A nanobody against the loops of a Klebsiella pectinesterase

The surface covered by this nanobody was a cluster of loops on a Klebsiella pectinesterase, where arginines, aspartates and polar groups lay beside a small nonpolar patch of leucine, valine and alanine. All structures were computed, and each effect described here rests on how a predicted interface was rated rather than on an experiment.

Target sequence: MTNSGVQNRLQVNRQTRTLVSNSYIEGDVDIVSGRGAVVFDNTDFRVVNSRTQKEGYVFAPATLKSVTYGFLAINSRFTASGDNVAQLGRSLDVDGNTNGQVVIRDSVINEGFNIAKPWADAVGSNRPFSGNTGTAGCQRQPAA

Starting nanobody: EVQLVESGGGLVQAGGSLRLSCVASGIDIEDDLVAWYRQPPGNERDWVATIYEDINSSADSVKGRFTVSRDNAKNTLYLQMNSLEPEDTATYYCWDNYFEIWGQGTLVTVSS

A model of the two together, with the target as the first chain:
């Protein structure tokens, strides 16, 4: 029996703003996704390789085009099990009409996340990542 | 057990239509990005169409002819294929992004 599960999966509701603080979230693929906006404060994000050898992803925004902002993480920590084995996000921009934004501020990101290409192309189409992405005031740490 | 089961394939004349179904069991697909792929004989698997919530997209080669949709009450993904051409001959697979699982495929043969 194949293990197709993810330990945590967070779907962000449409046209809502959600705050998550002081939390620990662990998963492998598209751990945080959905059509709304969310702020994470003081939260640990851990990418584990719980399935076949495949690149991991924390954020998968499909935020409605009418929503000004998307996913924000502040004062948080991002780790993955291994070096350069994960990406921070990839858009679920199926038709080019989503505002898949991910901003990470004042956070620590370990070397398990790809430095040169932290954001992957959109899933389910041949479109590039269509939203704004960025890191500000973040520190990189060696894996382990 | 989680599985995706495609049906609706068969032999059809060029210019004809078919509707493929992909029934999911063991999971709900309504919150997932789900897609159709196809593998022409002797070729690699190619992306056909994707649906996520209320948005969808399709490959340029099928745009205007194929329509992806789903019925969440039946936990089923559909592909309506119109104006079929011999180049559309392939095994068609459905795929769920979140669970990273494929169906077994359904063969579509378009004769000239």
């Amino acid at each position: 029996m194949t293990n197709s599960g993810v330990q945590n999966r967070l779907q962000v509701n449409r046209q809502t703003r959600t705050l998550v603080s002081n939390s620990y979230i662990e998963g492998d693929v598209d751990i945080v996704s959905g059509r709304g906006a969310v702020v994470f404060d003081n939260t640990d994000f851990r990418v584990v390789n719980s399935r076949t050898q495949k690149e991991g992803y924390v954020f998968a925004p499909a935020t409605l085009k009418s929503v000004t902002y998307g996913f924000l993480a502040i004062n948080s920590r991002f780790t993955a099990s291994g070096d350069n084995v994960a990406q921070l996000g990839r858009s679920l921009d199926v038709d080019g009409n989503t505002n898949g934004q991910v901003v990470i501020r004042d956070s620590v990101i370990n070397e398990g996340f790809n430095i040169a290409k932290p954001w992957a192309d959109a899933v389910g189409s041949n479109r590039p990542f269509s939203g704004n992405t960025g890191t500000a005031g973040c520190q990189r740490q060696p894996a382990a | 057990e989680v599985q995706l089961v495609e049906s609706g394939g068969g032999l059809v004349q060029a210019g004809g239509s078919l509707r493929l179904s992909c029934v999911a069991s063991g999971i709900d697909i309504e919150d997932d990005l789900v897609a159709w792929y196809r593998q022409p004989p002797g070729n690699e698997r190619d992306w056909v169409a994707t649906i996520y919530e209320d948005i969808n997209s399709s490959a340029d080669s099928v745009k205007g002819r194929f329509t992806v949709s789903r019925d969440n009450a039946k936990n089923t993904l559909y592909l309506q294929m119109n104006s079929l051409e011999p180049e559309d001959t392939a095994t068609y697979y459905c795929w769920d992004n979140y669970f990273e699982i494929w169906g077994q495929g359904t063969l579509v043969t378009v004769s000239s």

Residues are numbered sequentially along each chain, not by an antibody convention. Every substitution was made in the nanobody, and each mutant was compared with the working design, the best found up to that point.

The substitution N97D, in CDR3, had a negative predicted effect. The asparagine had formed a hydrogen bond with target D30, whereas the mutant could not be placed on the target with confidence. Replacing an amide with a carboxylate next to another carboxylate probably turned an attraction into a repulsion.

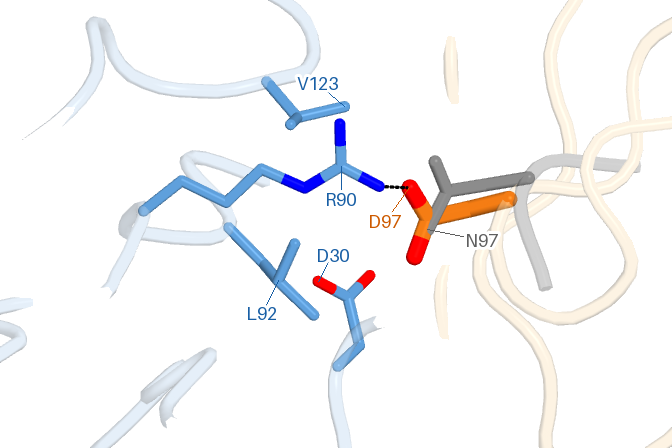
N97D near target D30, R90, L92 and V123, with the old side chain in gray, the new one in orange and target residues in blue. Here and below, any dashes link polar atoms that lie close in one sampled model; only those that persist from model to model count as bonds in the text.

T50I, in CDR2, left the prediction essentially unchanged and was not kept. The threonine had touched target V94 and G124 and hydrogen-bonded to the G124 backbone, while isoleucine retained only the V94 contact. New contacts elsewhere, from binder D31 to target Q11 and from binder N97 to target V123, may have offset the loss.

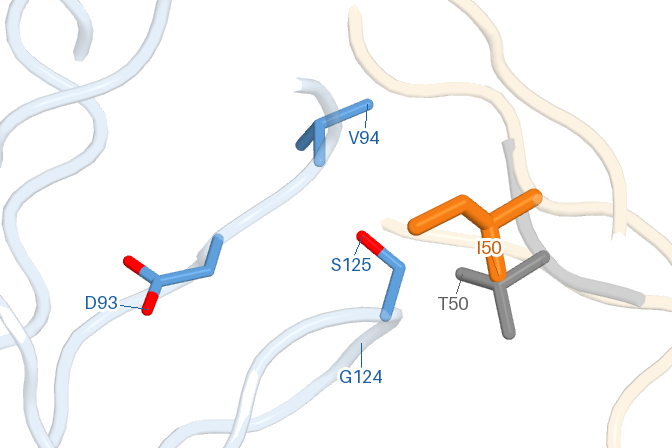
T50I with target D93, V94, G124 and S125.

The double mutant S57W+I101N was disfavored by the calculation. S57, in CDR2, had lain against target V94 and D95 with a hydrogen bond to the V94 backbone, while I101, in CDR3, had no consistent partner. No reliable binding geometry emerged. Tryptophan may have been too bulky for the serine's place, but the two substitutions were not separated.

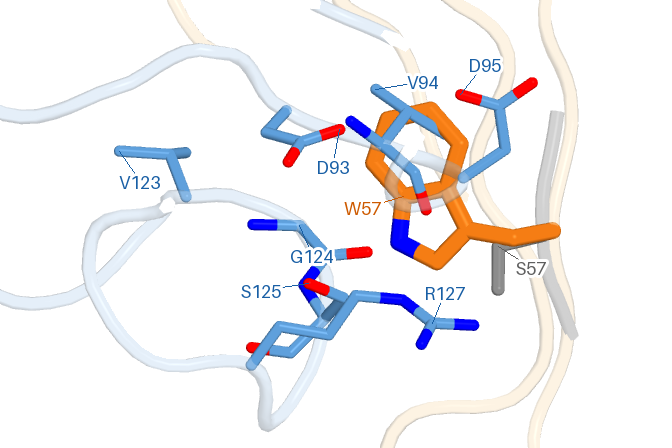
S57W laid onto the earlier design's pose, with target D93 to D95, V123 to S125 and R127.

D54Y+S57N, both in CDR2, was expected to reduce affinity. It removed the carboxylate that paired with target R14 and enlarged the serine beside target V94. The position of the mutant on the target was uncertain, and either change could have been responsible.

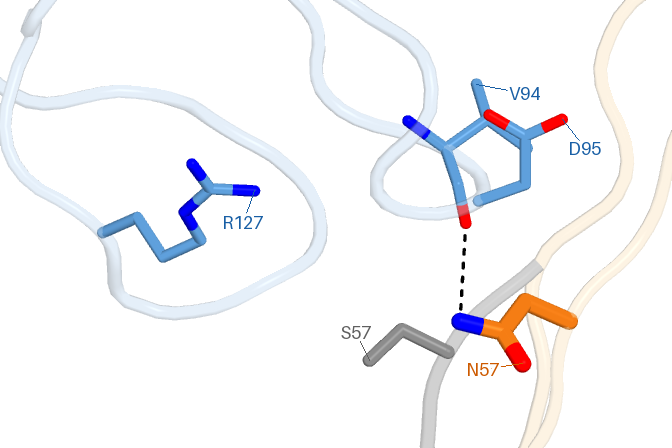
S57N with target V94, D95 and R127.

For I55T, also in CDR2, the predicted effect was positive. Isoleucine had rested against target R35, V94 and D95. Threonine kept the V94 and D95 contacts and added a hydrogen bond to target R14. Its methyl and hydroxyl groups plausibly suited this border between nonpolar and charged surface. Nearby, binder T50 and S57 lost some packing, but binder E53 gained a hydrogen bond to target Q11, and binder E100 a salt bridge to target R90. This mutant became the working design.

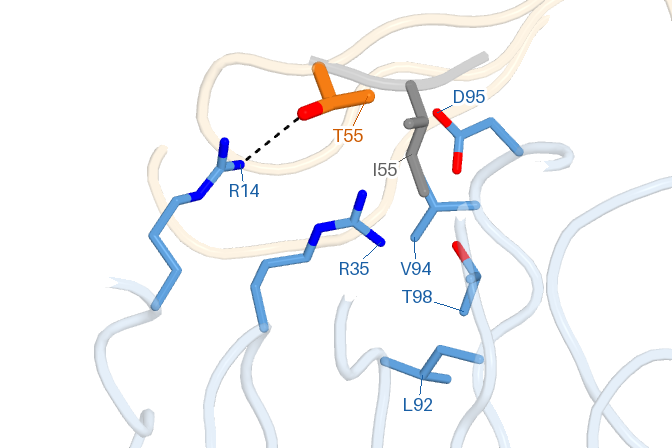
I55T with target R14, R35, L92, V94, D95 and T98.

The calculation disfavored Y52L. This CDR2 tyrosine had spread across target G34, R35, A62, L92 and V94 and formed a hydrogen bond to the G34 backbone. With leucine, the complex was no longer confidently modelled, suggesting that a shorter, purely nonpolar side chain could not do the same work.

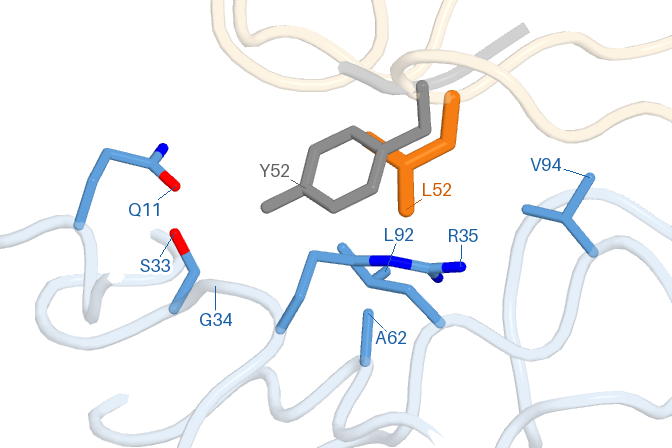
Y52L with target Q11, S33 to R35, A62, L92 and V94.

Y52N was expected to hurt severely. Asparagine can form hydrogen bonds, but it has neither the reach of tyrosine nor a broad face to cover target A62, L92 and V94. The lack of that surface may explain why no dependable arrangement was found.

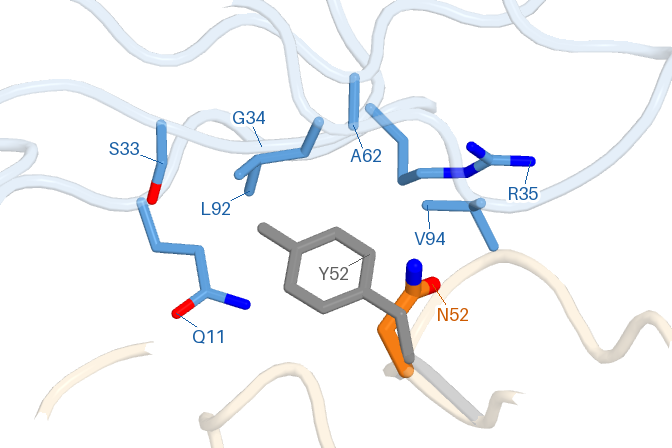
Y52N laid onto the earlier design's pose, with target Q11, S33 to R35, A62, L92 and V94.

The predicted effect of Y52F was negative. Phenylalanine still lay against target R35, A62 and V94, but the hydrogen bond to G34 disappeared, along with the packing against G34 and L92. Since only the hydroxyl had been removed, the ring appeared sufficient to seat the residue, with the hydroxyl making a contribution of its own.

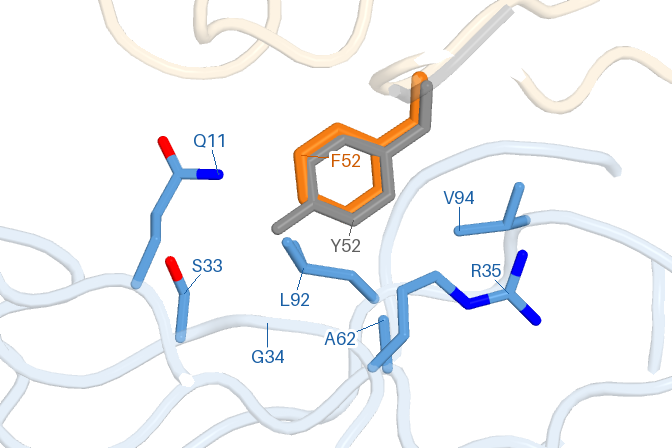
Y52F with target Q11, S33 to R35, A62, L92 and V94.

S57G was expected to reduce affinity. Glycine made a main-chain hydrogen bond with target V94 but lacked the serine's contact with target D95. Binder T55 also lost its contact with target V94, and binder E53 its hydrogen bond to target Q11. The small side chain may have helped hold CDR2 in place, where glycine allowed more freedom.

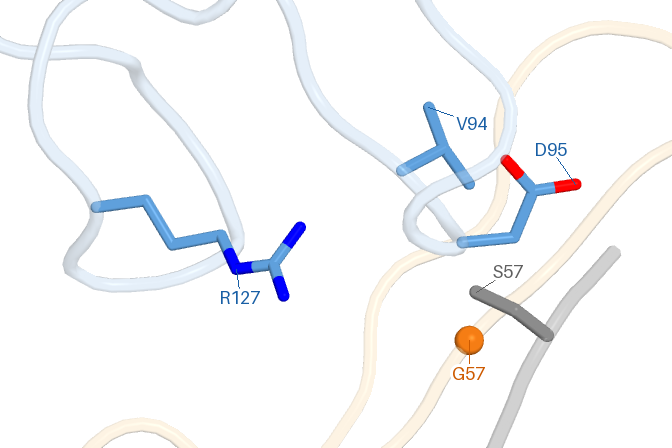
S57G with target V94, D95 and R127.

In CDR3, E100L was disfavored by the calculation. The glutamate had formed salt bridges with target K54 and R90, whereas leucine settled against target V29, T52 and E55. The new packing apparently did not repay the loss of charge pairing at this basic edge of the site.

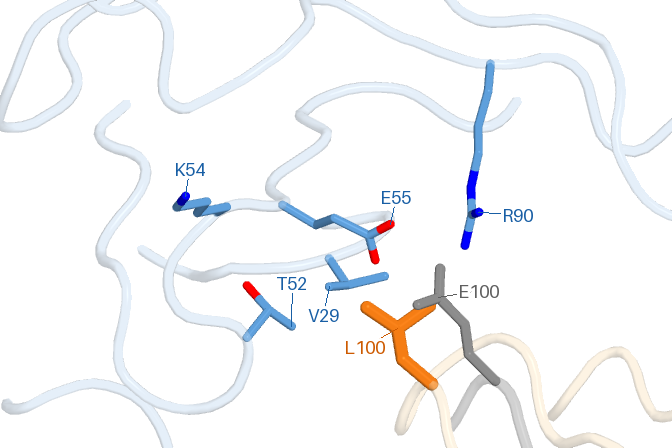
E100L with target V29, T52, K54, E55 and R90.

Y52E had a strongly negative predicted effect. The tyrosine's packing and its bond to the target G34 backbone gave way to an unresolved binding geometry. Although target R35 was close, a carboxylate was probably a poor occupant of a site lined by alanine, leucine and valine, where it would have to shed water with little compensation.

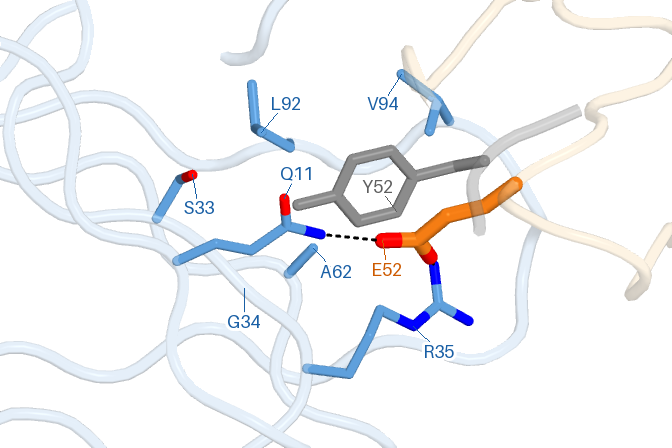
Y52E with target Q11, S33 to R35, A62, L92 and V94.

D54V was expected to reduce affinity sharply. Valine could not reproduce the aspartate's salt bridge with target R14, and the mutant found no convincing placement. Its branched side chain may also have strained the CDR2 turn, since aspartate tolerates backbone angles that valine does not.

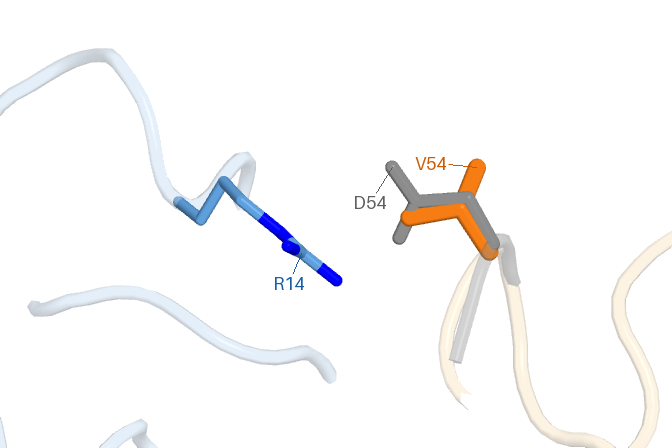
D54V laid onto the earlier design's pose, with target R14.

The calculation went against D54F, though less heavily than against valine. Again the salt bridge with target R14 was forfeited and the complex was poorly defined. An aromatic ring can stack on arginine, but here it seemed no substitute for the carboxylate. The contacts did not explain why valine fared worse.

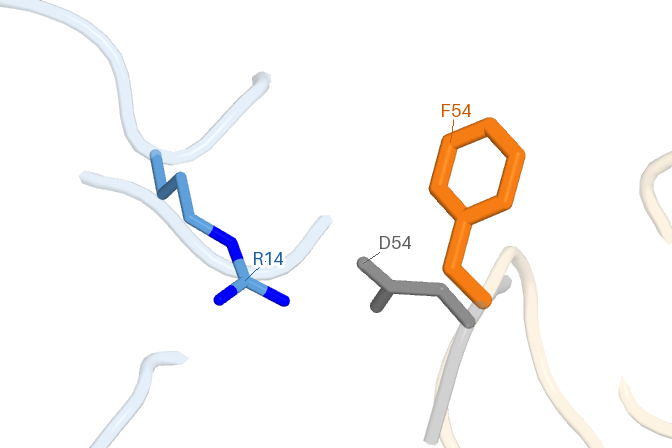
D54F with target R14.

Y98R, in CDR3, was expected to enhance affinity. The tyrosine had leaned on target R9, with a main-chain hydrogen bond to target R51. Arginine kept the R9 contact, extended along target V29 and D30, and hydrogen-bonded to the V29 backbone, while its own main chain bonded to target R90. It also brought positive charge close to target R9 and R51, a cost that the added contacts and neighboring target aspartates presumably outweighed. Elsewhere, binder V2 reached target T52 and binder L33 reached target V94. The substitution joined I55T in the working design.

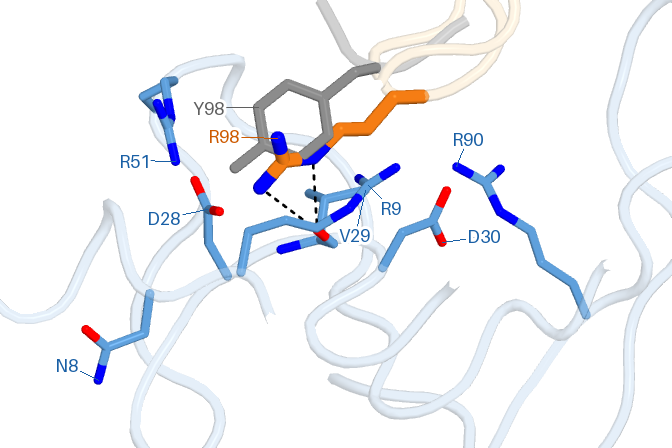
Y98R with target N8, R9, D28 to D30, R51 and R90.

The predicted effect of E53Y, in CDR2, was neutral, and the working design stayed as it was. The glutamate had a hydrogen bond to target Q11, a salt bridge with R14 and a contact with R35. Tyrosine gave up the latter two but kept a hydrogen bond to Q11 and also lay against it. The negative charge therefore seemed dispensable here, unlike that of binder D54.

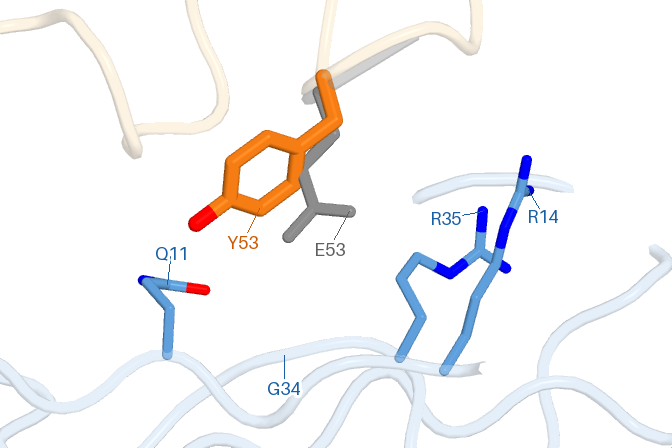
E53Y with target Q11, R14, G34 and R35.

D32N+E53Q was favored by the calculation and carried forward. In CDR1, the salt bridge from D32 to target R9 became a hydrogen bond from asparagine. In CDR2, glutamine retained the bond to target Q11 but not the contacts with R14 and R35. Binder I27 gained packing against target R51 and binder L33 against target L92, while binder T55 lost touch with target D95. Amides cost less to desolvate than carboxylates, which may have mattered, but the contacts alone did not clearly account for the gain, and neither substitution was tested singly.

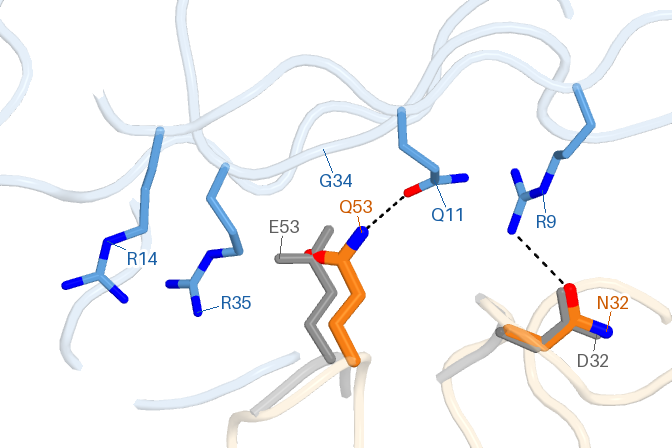
D32N+E53Q with target R9, Q11, R14, G34 and R35.

The best design overall was D32N+E53Q+I55T+Y98R. The calculation favored it greatly over the starting nanobody, although its interface was predicted with only moderate confidence.

Final nanobody: EVQLVESGGGLVQAGGSLRLSCVASGIDIEDNLVAWYRQPPGNERDWVATIYQDTNSSADSVKGRFTVSRDNAKNTLYLQMNSLEPEDTATYYCWDNRFEIWGQGTLVTVSS

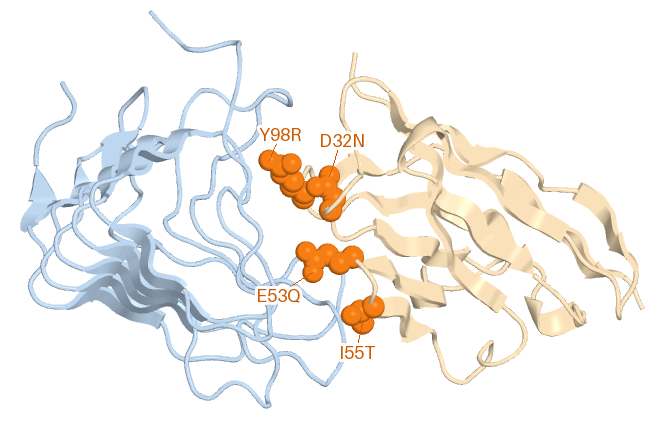
The whole final complex, with the target in pale blue, the binder in pale orange and the side chains that differ from the start as orange spheres.

Against this target, the predictions favored a binder anchored by tyrosine at position 52, with its ring over target R35, A62, L92 and V94 and its hydroxyl free to hydrogen-bond. Binder L33 shared that nonpolar patch, and at its rim threonine was preferred at 55, where it ended up bonded to target R35. In CDR3 they favored arginine at 98, which in the final model reached target D28 as well as the V29 backbone, and glutamate at 100, facing target R90. Aspartate at 54 was preferred to nonpolar replacements, although its salt bridge with target R14 was absent from the final model, and serine did best at 57. Neutral amides at 32 and 53, facing target R9 and Q11, were favored as a pair.

The changes predicted to hurt were any tested replacement of binder Y52, especially small polar or charged ones, nonpolar residues at 54 or 100, glycine at 57, and a carboxylate at 97 beside target D30.